Shaping an antibody Fv against a bacterial cold-shock domain

The target, a bacterial CSD domain-containing protein: MAETQKQIPALRGTVLWFNHRRGYGFLKRADGEADLFVHYSGIDARGYRQLQPDQRVEFTVVAGEKGPMATNVRVVED

The starting antibody Fv: VH: QVQLQESGPGLVKPSETLSLTCAVSGYPFSKVIHKGWIRQPPGKGLEWIGSIFQSGFTDYNPSLKSRVTISVDTSKNQFSLKLSSVTAADTAVYYCAGSVSYDNPLANWGQGTLVTVSS VL: QSVLTQPPSVSAAPGQKVTISCSGSSSNSDRNYVSWYQQLPGTAPKKLIYDNDERPSGIPDRFSGSKSGTSATLGITGLQTGDEADYYCGTELDFLTYVFGGGTKLEIK

Predicted structure:
């Protein structure tokens, strides 16, 4: 009916650490919540890039077996 | 210098809950991002019990998971271990360990405390 | 429940070198990194090596680590009588999940 007005509430943060050999890392959330685990499978494959410390990112949070984790992670431009 | 020290009862009766605390000092508590517990039965090897990251991410040794809880008390700069329904097989030296680095788990260890499970 | 296999003991003379092996399997062998711990008699374990081959500050370079596939090795050169201890490997099986090897007793003759 009405055209889609996509409101995708992405969270923002920065990469604290990511180890490409281990395949995971942690993000600092801009909203001040606890650091967030990111596995390489949660990084947006279409814009494949290795995460680097201090990069700005957008992401969503999902519940994982061991705790909350990031998904749909993508690097955003300054 | 991250310093860790275990404390708690040295004797626990069978079927009761083993409860230990680890006091963290010499470094800001919130920056000790990985906190873990390890045990060693007398004359035997090391056994990881479980860990918690500052993120709230937790995991436990599958053989102990149904009986173990690790918790954090930031107001006291402490984290704790509870192991329920203990038996003589739970007699061990218990170590706490921690790290300020995500890629170097179990970097710093306490001196250990012996807990004996006996009636 | 993954098993890291270490020889129960090794021995060597002062001044010589020794290697201690740690064998296991992993579904993502390139992503599992090995640490080594020294436990002197009556003391807590001390980390010697992390991330396969990195030495924490204060660990002398006569301790070295390496990993090839599912096998890791701790090397100790210039053996001293004070090196007589139990040595454990440990690895992160999945992020956060951890396991230790059974330990190796090093005897200095």

The site combines strands bearing the target's aromatic W17, Y24, F26 and F37 with loops bearing its charged R21, R22, D35, E65 and K66. Binder residues are marked HC (heavy chain) or LC (light chain), unmarked residues are the target's, and numbering is sequential along each chain. All structures and binding changes here are computed predictions, not observations.

Round 1. Q: What does HC F to M at position 57 do to the starting design? A: Predicted binding is improved, and the swap stays. Methionine lies against F37, K66 and G67 as the ring did, perhaps fitting better through its flexibility. Elsewhere, HC Q54 gains a hydrogen bond to the D35 backbone, while LC D51 loses its salt bridge with R21.

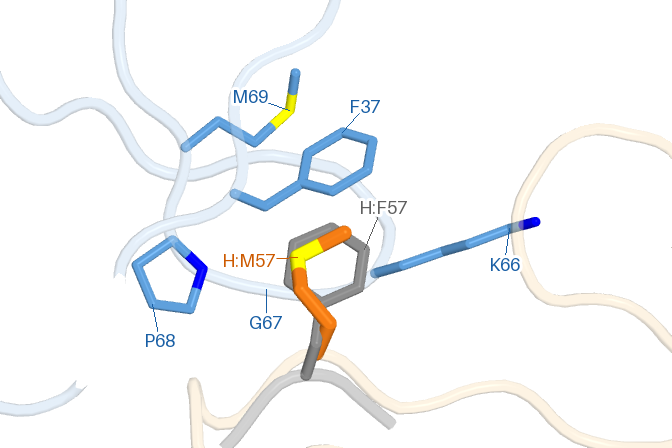
HC F to M at position 57 near F37, K66 and G67, with the old side chain gray, the new one orange and target residues blue. Dashes in these pictures mark polar contacts in a single prediction; the text goes by what most predictions agree on, which may be fewer bonds.

Round 2. Q: What follows from HC D to E at position 59? A: Predicted affinity falls sharply against the best design so far, so aspartate remains. Both acids pair with K66, but the backbone hydrogen bond between HC T58 and K66 disappears, as does HC M57's contact with G67. The extra methylene may push this binder segment out of register.

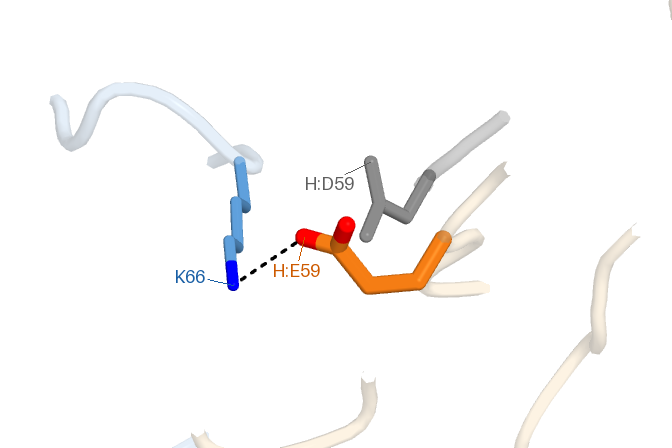
HC D to E at position 59, beside K66.

Round 3. Q: How about LC N to D at position 52? A: The design is predicted to bind better and is carried forward. Asparagine had no steady partner, whereas aspartate forms a salt bridge with R21, the likely source of the gain. The LC N32 backbone also picks up a hydrogen bond to R21.

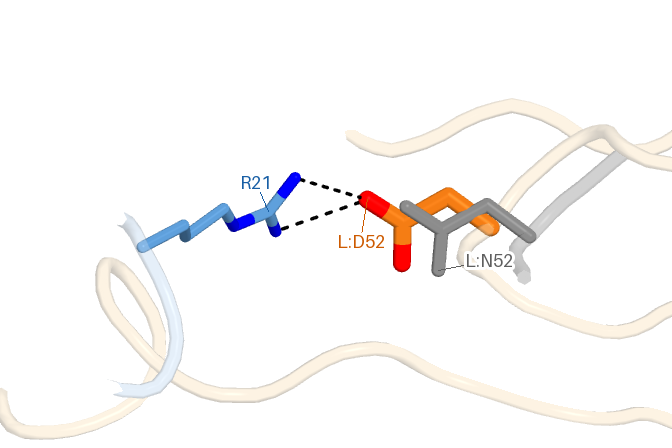
LC N to D at position 52, beside R21.

Round 4. Q: What happens with LC E to I at position 92? A: Predicted binding is reduced, and the swap is dropped. Glutamate paired with R22 and hydrogen-bonded to Y24, but isoleucine only grazes them, and two light-chain hydrogen bonds to K66 also go. A hydrocarbon seems ill suited to this polar spot.

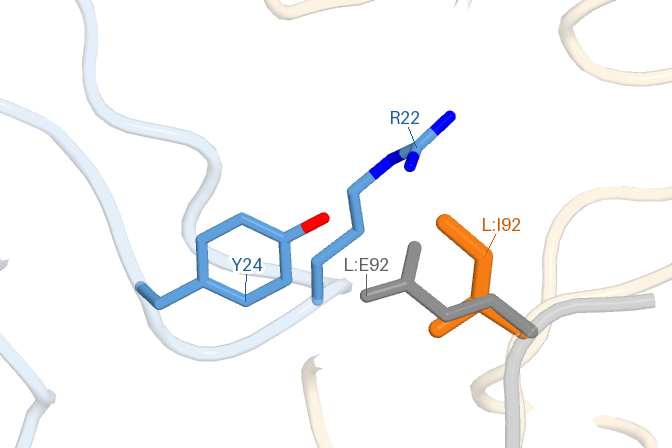
LC E to I at position 92, with R22 and Y24.

Round 5. Q: And LC Y to L at position 33? A: Predicted binding is essentially unchanged, so tyrosine stays. Leucine gives up contact with N19 but still rests against R21 and R22, suggesting that bulk can serve here without a ring.

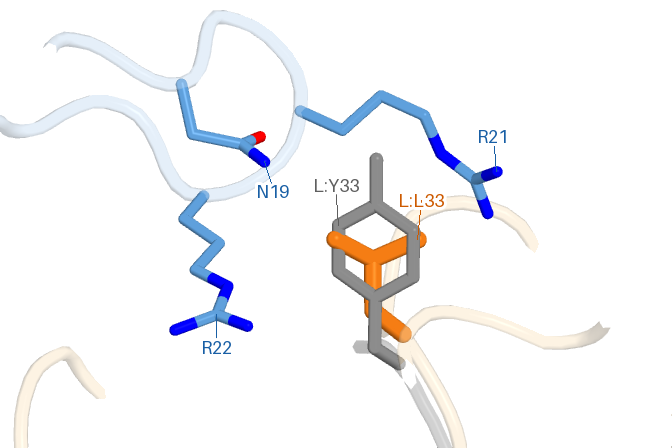
LC Y to L at position 33, with N19, R21 and R22.

Round 6. Q: How does HC Y to R at position 102 fare? A: Predicted affinity holds about level, and the swap is not kept. Arginine retains tyrosine's contact with W17 but neither touches F26 nor hydrogen-bonds to D35. HC M57 and LC F95 now reach F26, which may compensate.

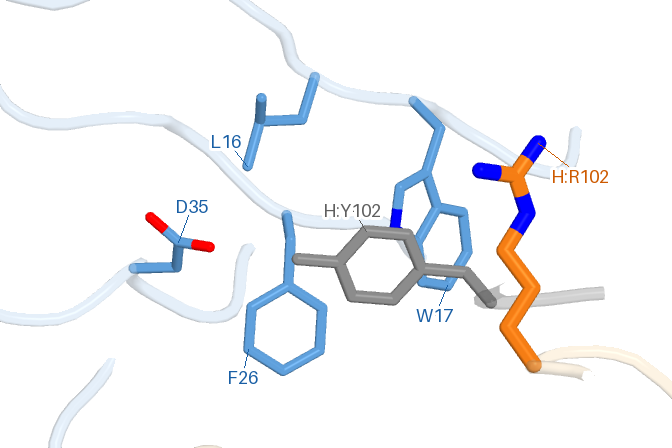
HC Y to R at position 102, with W17, F26 and D35.

Round 7. Q: What comes of combining HC M to I at position 57, LC N to K at position 32 and LC D to N at position 52? A: This is expected to be a weaker binder, and none is retained. HC I57 keeps methionine's contacts except M69, while both LC positions let go of R21. Undoing round 3's salt bridge probably contributes, though the effects are not separated.

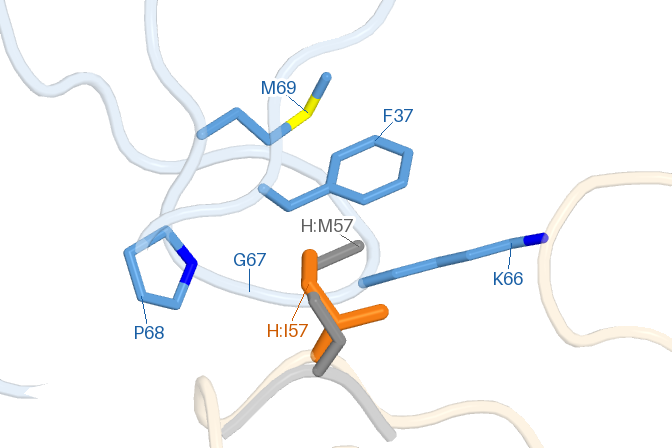
HC M to I at position 57, with F37, K66, G67 and M69.

Round 8. Q: Where does HC Q to Y at position 54 lead? A: Predicted affinity rises, making this the best design so far. Glutamine simply leaned on D35, whereas tyrosine also hydrogen-bonds to it, plausibly anchoring the loop. Meanwhile, HC M57 and LC F95 gain contact with F26 as HC Y102 loses it.

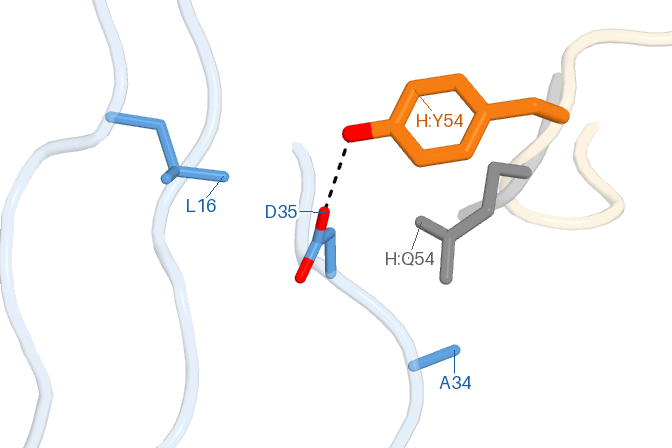
HC Q to Y at position 54, with L16, A34 and D35.

Round 9. Q: What about HC F to M at position 53, HC D to K at position 103 and LC Y to S at position 33? A: The trio is predicted to bind worse and is discarded. HC M53 scarcely reaches F26, HC K103 loses aspartate's faint contact with R22, and LC S33 gives up most packing against R21 and R22. HC Y54 also releases D35. Thinner packing and positive charge near an arginine are both possible causes.

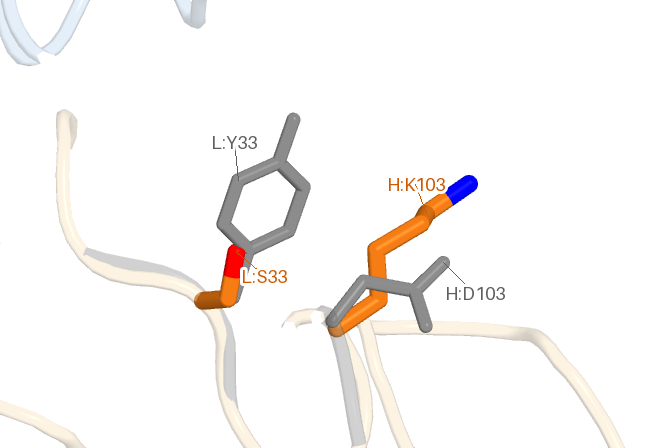
LC Y to S at position 33 and HC D to K at position 103, with the old binder overlaid on the new pose.

Round 10. Q: What about HC Y to N at position 102, LC D to E at position 51 and LC D to E at position 94? A: Predicted binding is improved, and all three carry forward. HC N102 still meets W17 and adds a backbone hydrogen bond to R22. LC E51 and LC E94 preserve the salt bridges with R22 and K66, respectively. The new bond or the acids' longer reach may help, but no single swap can be credited.

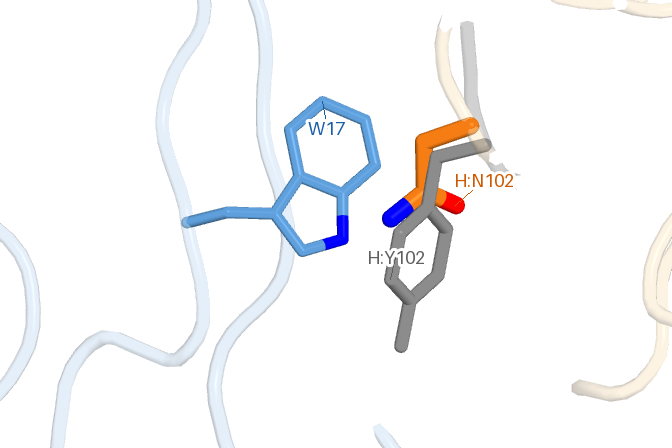
HC Y to N at position 102, beside W17.

Round 11. Q: What does LC R to W at position 31 do? A: Predicted binding is about the same, and arginine remains. Tryptophan only brushes R21, where arginine rested against it, and the LC D30 and LC N32 backbones lose their hydrogen bonds to R21. The contacts do not explain why this costs so little.

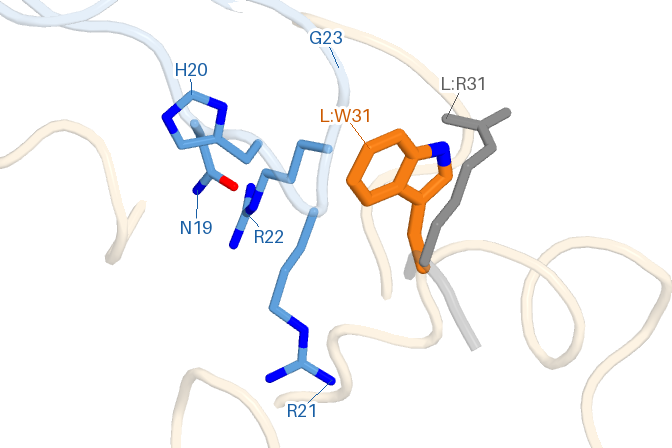
LC R to W at position 31, with target residues N19 through G23.

Round 12. Q: How do HC F to W at position 53, HC T to W at position 58 and LC R to Y at position 31 fare together? A: Predicted binding is greatly reduced, so all are set aside. HC W53 still meets F26, HC W58 keeps the backbone bond to K66 and adds packing, and LC Y31 trades packing against R21 for a backbone hydrogen bond. However, LC E94 loses its salt bridge with K66 and HC M57 leaves F26, so the added bulk may disturb neighbors.

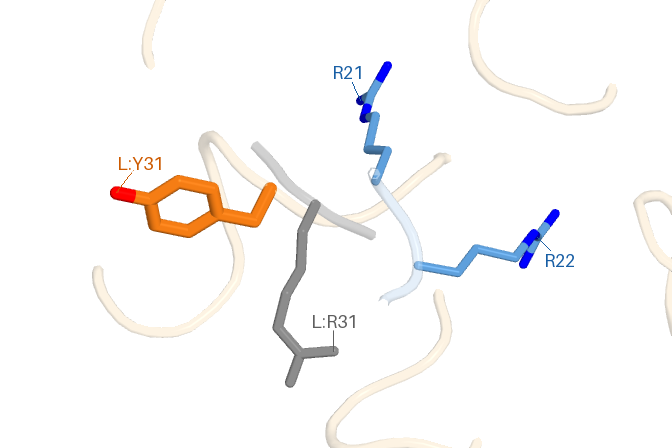
LC R to Y at position 31, with R21 and R22.

Round 13. Q: And LC N to R at position 32? A: Predicted affinity hardly moves, and asparagine stays. Both residues hydrogen-bond to R21 through the backbone, so the side chain may matter little, although lysine lost that bond in round 7's combination.

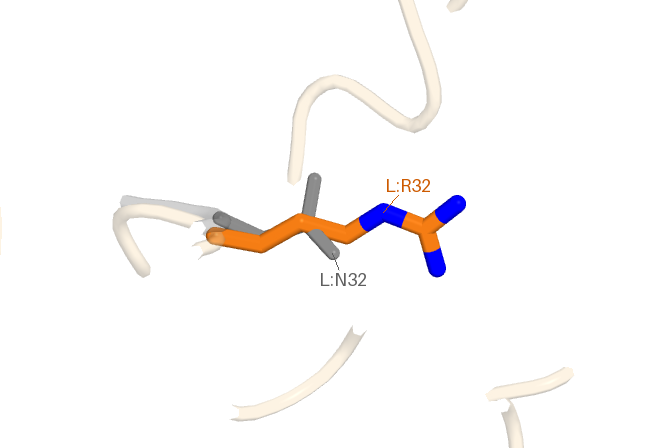
LC N to R at position 32.

Round 14. Q: What results from HC D to Q at position 59, LC R to Y at position 31 and LC F to L at position 95? A: The design is expected to be a much weaker binder and is not adopted. HC Q59 touches K66 without a salt bridge, and LC E94 loses its own. LC L95 keeps F37 and gains H39 but loses Y24, F26 and the backbone bond to K66, while LC Y31 only skims R21. Lost charge pairing and aromatic packing probably both count.

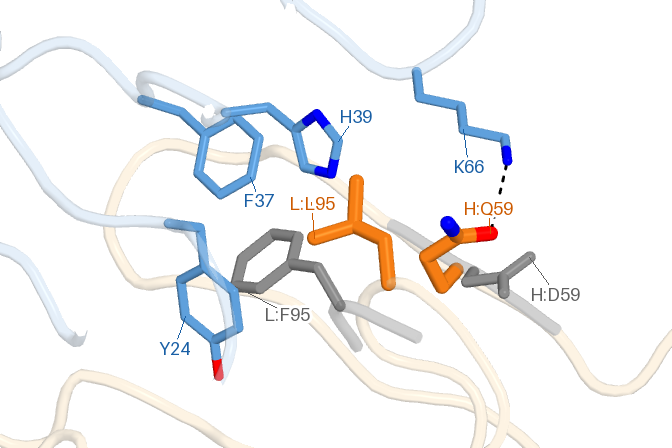
LC F to L at position 95 and HC D to Q at position 59, with Y24, F37, H39 and K66 and the old binder overlaid on the new pose.

Round 15. Q: What happens with HC S to G at position 55? A: Predicted affinity falls steeply, and serine is retained. Serine sat against F26, whereas glycine has no stable contact. HC M57 also leaves F26, and HC Y54 loses its hydrogen bond to D35, suggesting that glycine's flexibility lets the loop rearrange.

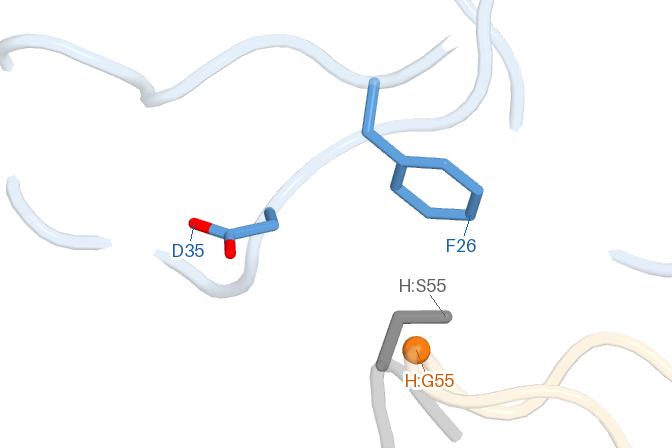
HC S to G at position 55, with F26 and D35.

The best design overall comes from round 10 and is predicted to bind far better than the start, with a confidently modelled interface. It carries HC Y54, HC M57, HC N102, LC E51, LC D52 and LC E94.

Its sequence: VH: QVQLQESGPGLVKPSETLSLTCAVSGYPFSKVIHKGWIRQPPGKGLEWIGSIFYSGMTDYNPSLKSRVTISVDTSKNQFSLKLSSVTAADTAVYYCAGSVSNDNPLANWGQGTLVTVSS VL: QSVLTQPPSVSAAPGQKVTISCSGSSSNSDRNYVSWYQQLPGTAPKKLIYEDDERPSGIPDRFSGSKSGTSATLGITGLQTGDEADYYCGTELEFLTYVFGGGTKLEIK

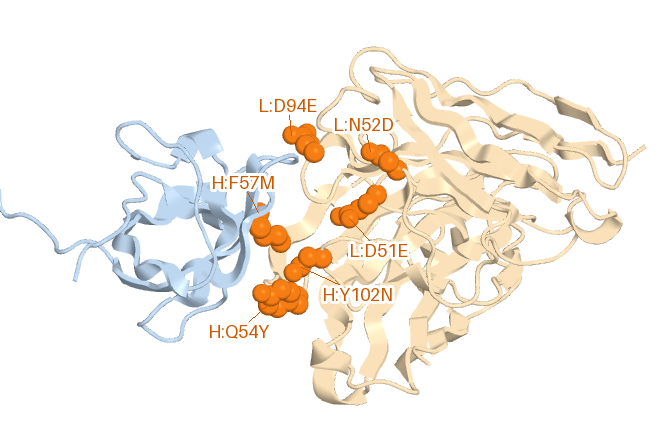
The final complex, with the target pale blue, the binder pale orange and side chains that differ from the start as orange spheres.

Against this target, the predictions favor acids facing the basic loops: LC D52 for R21, LC E51 and LC E92 for R22, and HC D59 and LC E94 for K66. Length matters at HC 59, where aspartate is strongly preferred to glutamate. They also favor covering the aromatic patch with hydrophobic HC F53, HC M57 and LC F95, alongside small HC S55 and a hydrogen-bonding tyrosine at HC 54 for D35.

LC 31, LC 32, LC 33 and HC 102 tolerate the single swaps tried. The predictions argue against glycine at HC 55, isoleucine at LC 92, and combinations that thin the aromatic packing or strip K66 of its acidic partners.